The starting design is a nanobody (VHH) for which modelling finds no settled position on its target, an FeS cluster biogenesis domain-containing protein from Nitrososphaera sp.

Target sequence: MVRITVSPDAARYLIRKMKRPNVIVYRDIFRAKRGSVFILRVRAADGREPGGQFEASDHAGVTVWVESEFLRRLAPGEGISIGLDRGLIKSLKVEMASERISALA

Starting nanobody: QVQLVESGGGLVQPGGSLRLSCAASGFTLSDDRINWYRQVPGQGLEWVTSIKADGTKAYADSVKGRFTVSRDNPKSTVSLQMNSLKPEDTGVYYCMALRSRRGIVMHWGQGTQVTVSS

All structures and shifts in binding here are computed, and none has been checked by experiment. Residues are numbered sequentially along each chain, with no antibody numbering scheme. Each round mutates the current lead, the best nanobody so far.

Does Met106Phe, at a CDR3 position with no defined contacts yet, improve binding, or is it a liability?

It's a predicted liability. An aromatic ring here does not by itself settle the nanobody on the target, and the starting design remains the current lead.

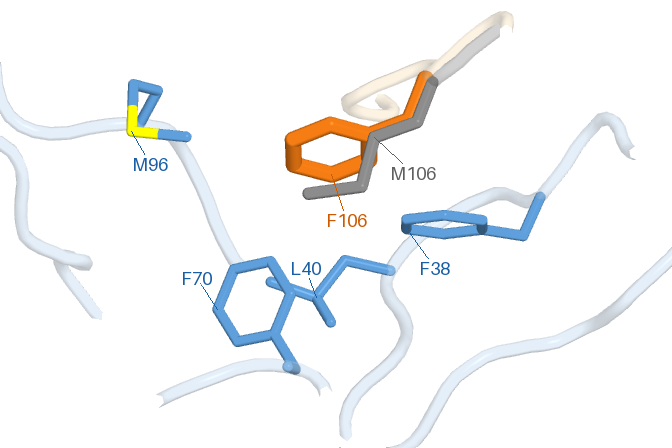
Met106Phe is shown with the old side chain in gray, the new one in orange, and target Phe38, Leu40, Phe70 and Met96 in blue. Only one of the repeated predictions is pictured each time, with dashes for its possible hydrogen bonds; some don't hold up in repeat predictions, and the text doesn't count them.

What happens to binding with Leu98Trp + Ser100Asn + Met106Phe, all in the still unplaced CDR3?

It likely goes up, and this variant becomes the current lead. Trp98 hydrogen-bonds to target Glu78 and lies against target Glu78 and Met96. Asn100 rests on target Glu95 and Met96, hydrogen-bonding to the latter's backbone. Phe106 nestles among target Phe38, Phe70 and Met96, its backbone paired with that of Phe38. Since Phe106 failed alone, it probably needs one or both companions to position the loop on this hydrophobic patch.

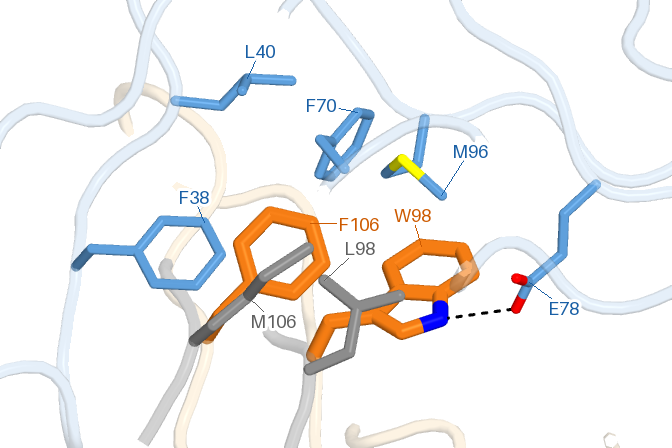
Met106Phe and Leu98Trp appear with target Phe38, Phe70, Glu78 and Met96.

Lys52 in CDR2 grazes target Ser98, Glu99 and Arg100, while in CDR3 Trp98 holds target Glu78 and Gly103 brushes target Leu40. Would you expect Lys52Ser + Trp98Leu + Gly103Tyr to help this binder engage the target?

No, it is predicted to hinder engagement severely. The nanobody loses its defined placement. Leucine cannot supply tryptophan's hydrogen bond, though any of the mutations could be responsible.

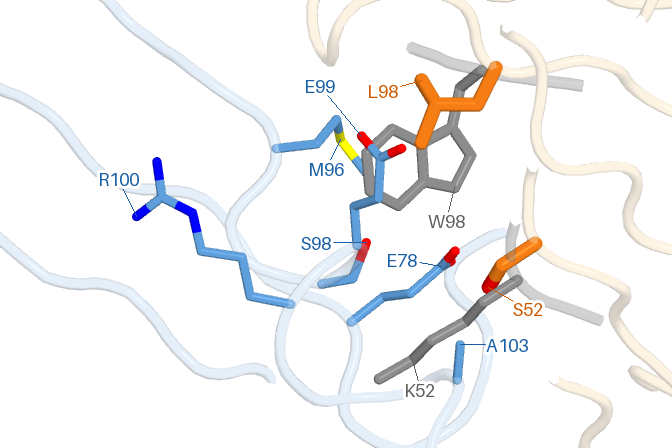
Trp98Leu and Lys52Ser appear with target Glu78, Met96, Ser98, Glu99 and Arg100.

Does Gly103Tyr + Phe106Met, replacing the glycine near target Leu40 and the ring against target Phe38 and Phe70, improve binding, or is it a liability?

It's a major liability in the prediction, leaving no reliable pose. Methionine may fit the aromatic patch less well, tyrosine may crowd the loop, or both.

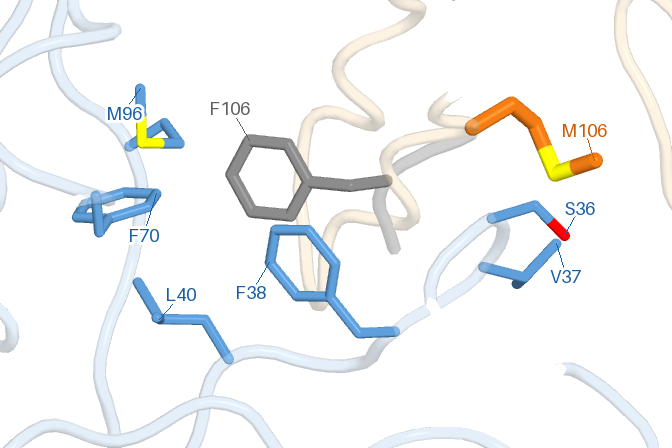
Phe106Met is laid onto the earlier design's pose, beside target Phe38, Leu40, Phe70 and Met96.

What happens to binding with Trp98Tyr + Phe106Ile, which changes both rings that contact target Met96?

It likely goes down, and the placement becomes uncertain. Tyrosine can still donate a hydrogen bond and isoleucine is still hydrophobic, so shape probably matters at one or both sites.

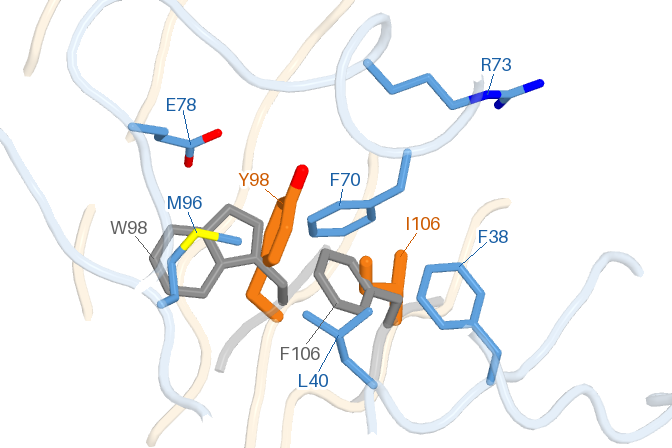
Phe106Ile and Trp98Tyr appear with target Phe38, Phe70, Glu78 and Met96.

Asn100 bonds to the backbone of target Met96, and Phe106 to that of target Phe38. Would you expect Asn100Arg + Phe106Pro to help?

No, engagement is expected to suffer badly, and no clear pose emerges. Proline lacks both an aromatic ring and the backbone NH used in strand pairing, a plausible cause, although arginine may contribute.

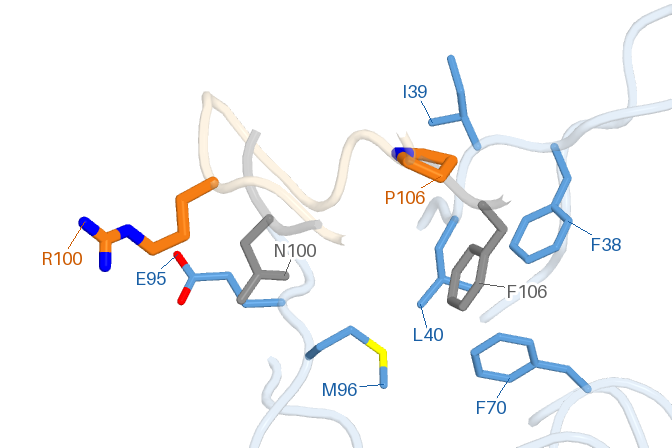
Phe106Pro and Asn100Arg appear with target Phe38, Phe70, Glu95 and Met96.

Does Ser50Gly, at a CDR2 residue that only skims target Ala75, improve binding, or is it a liability?

It's a predicted liability, and the nanobody no longer docks convincingly. So faint a contact does not explain the loss.

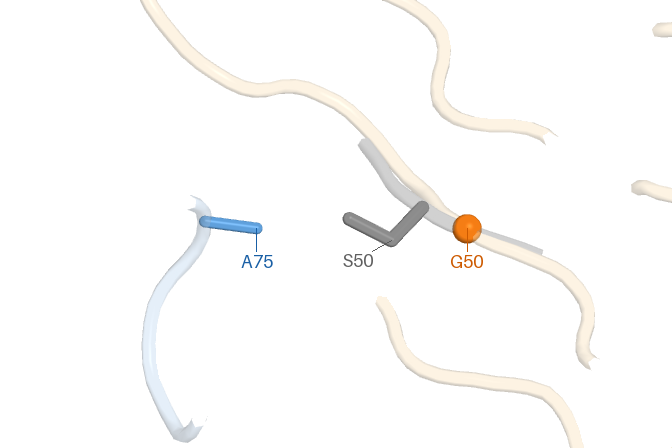
Ser50Gly appears with target Ala75.

Lys57 in CDR2 has no lasting contact, whereas Trp98 lies against target Glu78 and Met96. What happens to binding in the Lys57Met + Trp98Met variant?

It likely falls, with no dependable pose. Losing the indole's hydrogen bond is a reasonable explanation, but the two mutations cannot be separated.

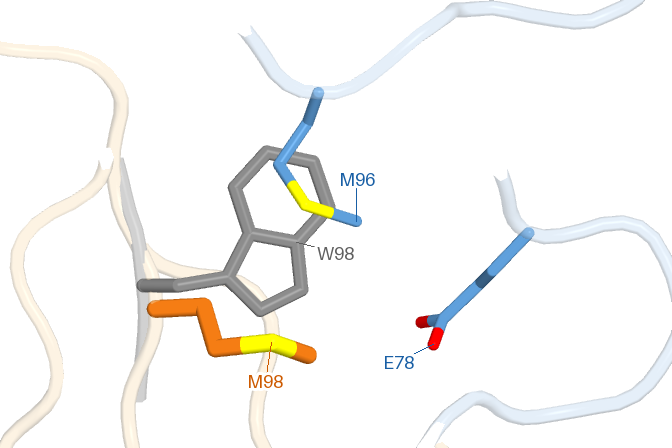
Trp98Met appears with target Glu78 and Met96.

Would you expect Trp98Phe alone, at the ring that hydrogen-bonds to target Glu78, to help the binder engage?

No, the modelling says it should hinder engagement greatly, and the pose is lost. Aromatic character seems insufficient here: the site probably needs tryptophan's NH, its broader ring, or both.

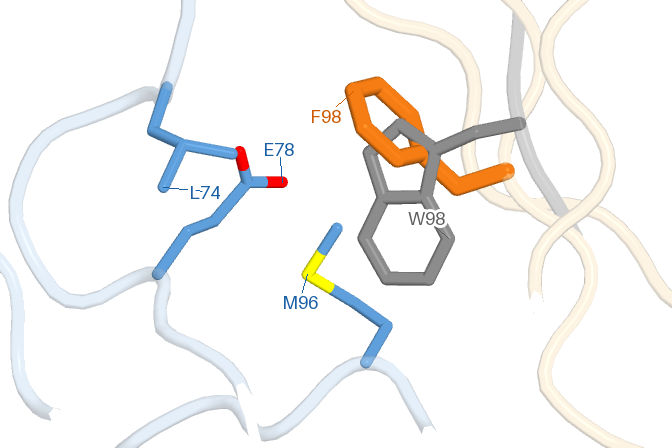
Trp98Phe appears with target Leu74, Glu78 and Met96.

Ala58 in CDR2 rests on target Leu104, and Phe106 on target Phe38, Phe70 and Met96. Does Ala58Met + Phe106Leu improve binding, or is it a liability?

It's a large computed liability, with the placement unresolved. Methionine may be too bulky at 58, or branched leucine may be a poor stand-in for a flat ring.

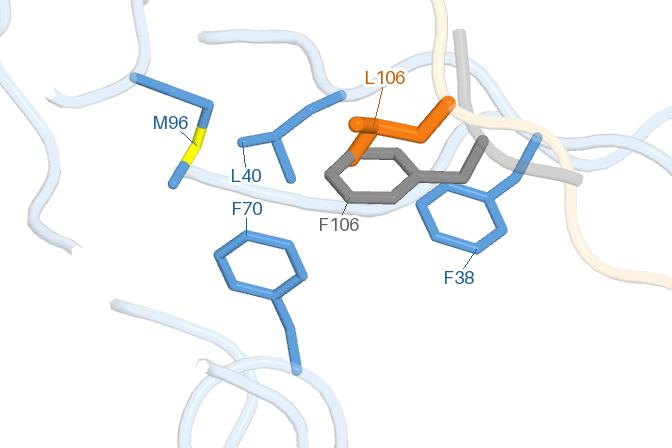
Phe106Leu appears with target Phe38, Leu40, Phe70 and Met96.

Arg33 in CDR1 leans on target Glu78, forms a salt bridge with it and hydrogen-bonds to target Ser98, while Lys57 has no regular partner. What happens to binding with Arg33Lys + Lys57Tyr?

It likely rises sharply, and both mutations join the current lead. Lys33 keeps the salt bridge and hydrogen bond without the packing, Tyr57 lightly touches target Ile101 and Ser102, and Trp98 gains contact with target Ser98. The slimmer lysine may let the tryptophan settle closer, but neither mutation can be credited alone.

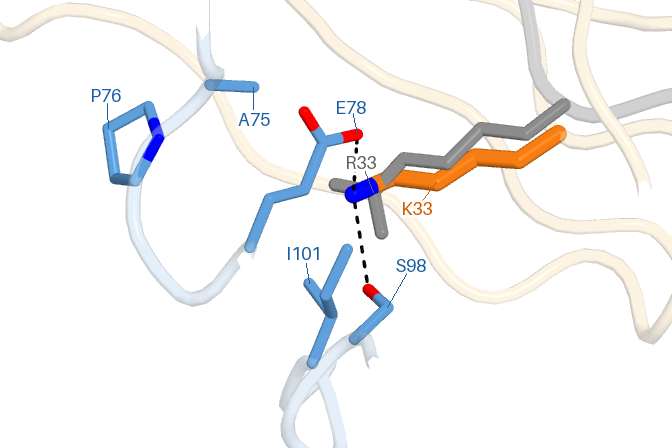
Arg33Lys appears with target Ala75, Pro76, Glu78, Ser98 and Ile101.

Ile104 in CDR3 pairs its backbone with target Leu40 and presses against target Val94, Glu95 and Met96. Would you expect Ile104Ala to help?

Yes, it is predicted to help greatly, and it is carried into the current lead. Ala104 retains the backbone bond and the contact with target Met96, while Asn100 picks up packing against target Glu95, as also seen in round two. A smaller side chain may let the loop lie more snugly along the target's strands, despite touching fewer residues itself.

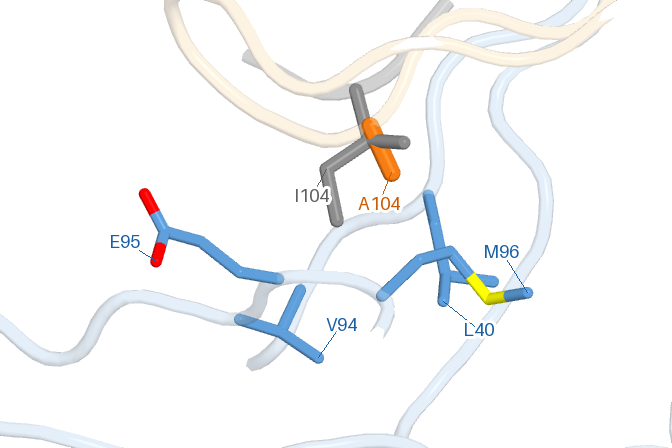
Ile104Ala appears with target Leu40, Val94, Glu95 and Met96.

Gly103 now skirts target Ile39, Leu40 and Val94, and Phe106 still meets target Phe38, Phe70 and Met96. Does Gly103Thr + Phe106Tyr improve binding, or is it a liability?

It's predicted to be a severe liability, with no trustworthy pose. Threonine may restrict a bend that glycine allows, and tyrosine's hydroxyl may be unwelcome among hydrophobic neighbors.

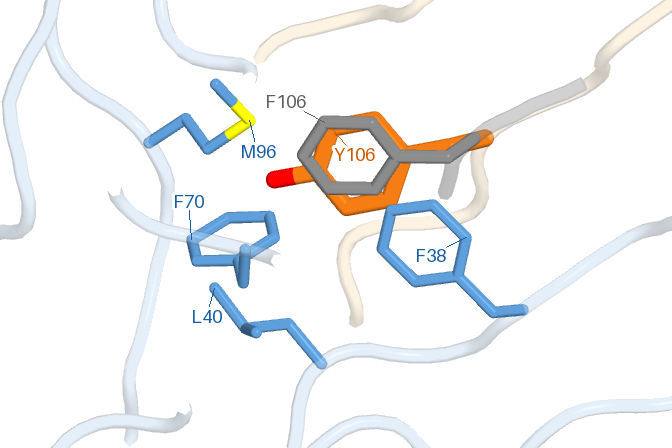
Phe106Tyr appears with target Phe38, Leu40, Phe70 and Met96.

Tyr59 in CDR2 grazes target Leu104. The binder's Ala104 contacts target Leu40 and Met96, and its Val105 brushes target Val37, Phe38 and Ile39. What happens to binding with Tyr59Phe + Ala104Ile + Val105Ile?

It likely drops steeply. Phe59 makes no lasting contact, Ile104 keeps the backbone bond and meets target Glu95 and Met96, and Ile105 rests on target Ile39. Undoing the favorable alanine probably accounts for some of the loss, despite the added packing.

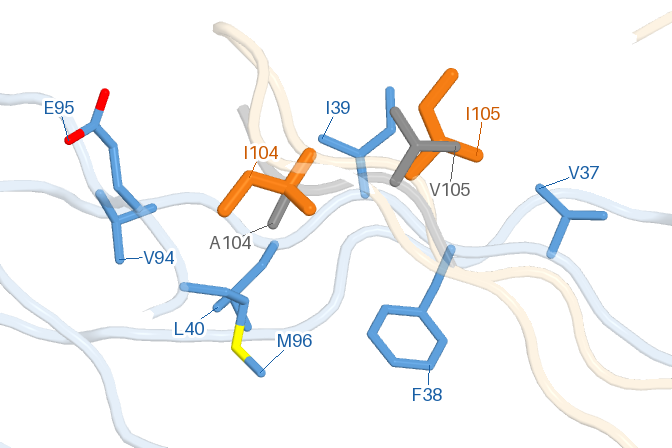
Ala104Ile and Val105Ile appear with target Ile39, Leu40, Glu95 and Met96.

With Lys52 now against target Ile101, Tyr59 near target Leu104 and Phe106 in its hydrophobic patch, would you expect Lys52Arg + Tyr59Arg + Phe106Tyr to help?

No, predicted engagement is much weaker. Neither arginine finds a steady partner, although Tyr57 gains contact with target Ala105. Tyr106 keeps the backbone bond and the packing with target Phe38 and Met96, but loses target Phe70. This again suggests an ill-suited hydroxyl, though the lost CDR2 contacts may matter too.

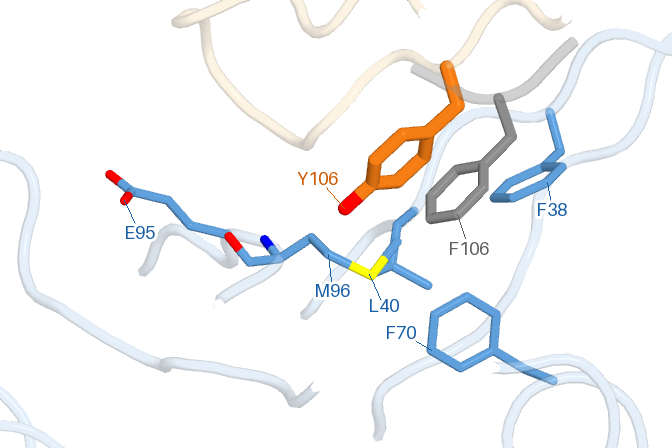
Phe106Tyr appears with target Phe38, Phe70, Glu95 and Met96.

Does Lys52Phe + Gly103Ile, replacing the lysine on target Ile101 and the glycine near target Ile39, Leu40 and Val94, improve binding, or is it a liability?

It's a modelled liability. Phe52 lies against target Arg100 and Ile103 against target Ile39. Lys33 adds packing with target Ser98, and Asp54 forms a salt bridge with target Arg100, but Ala104 loses target Met96. The added bulk may shift CDR3 enough to outweigh these gains.

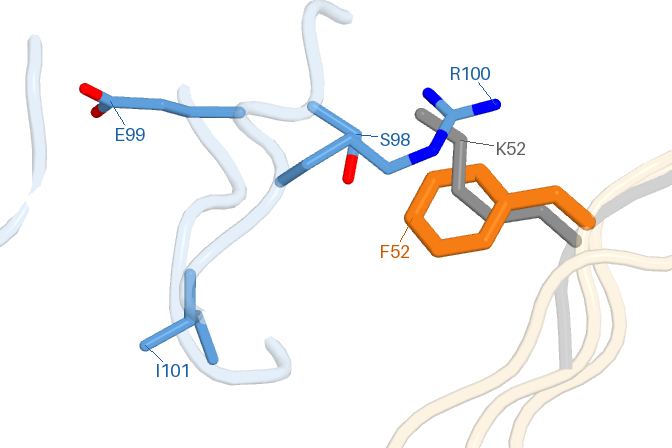
Lys52Phe appears with target Ser98, Glu99, Arg100 and Ile101.

Which design comes out best?

It is the lead from round twelve, carrying Arg33Lys + Lys57Tyr + Leu98Trp + Ser100Asn + Ile104Ala + Met106Phe. It has a confidently modelled interface and is predicted to bind far better than the start.

Final nanobody: QVQLVESGGGLVQPGGSLRLSCAASGFTLSDDKINWYRQVPGQGLEWVTSIKADGTYAYADSVKGRFTVSRDNPKSTVSLQMNSLKPEDTGVYYCMAWRNRRGAVFHWGQGTQVTVSS

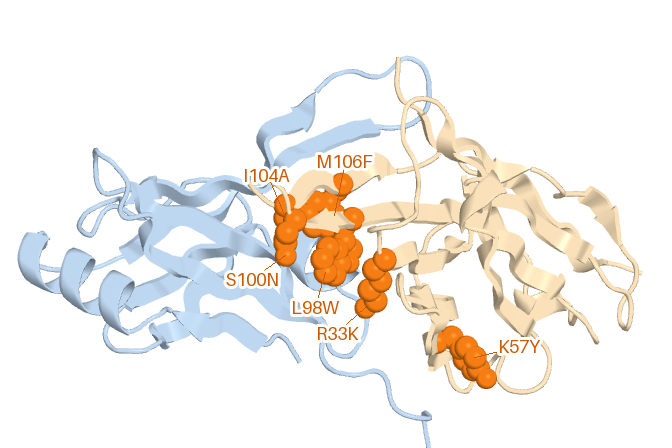
The whole final complex is shown with the target in pale blue, the binder in pale orange and the side chains that differ from the start as orange spheres.

What does this target want from a binder?

The predictions favor backbone pairing along a target strand, with binder positions 104, 106 and 108 bonding to target Leu40, Phe38 and Ser36. They favor phenylalanine at 106 against target Phe38, Phe70 and Met96, in the company of Trp98 and Asn100. Target Glu78 is met by hydrogen-bond donors and a positive charge, supplied by the binder's Trp98, Asn35 and Lys33. In the framework, Tyr37, Leu45 and Trp108 surround target Arg73, and Trp47 covers target Ala75 and Pro76.

The predictions also favor a small alanine at binder position 104 and keeping Ser50, and they argue against replacing Trp98. Every variant that replaced Phe106, Gly103 or Lys52 fared worse too, although always alongside other mutations. Bulk added merely for extra contacts is best avoided, since a close fit of CDR3 appears to count for more.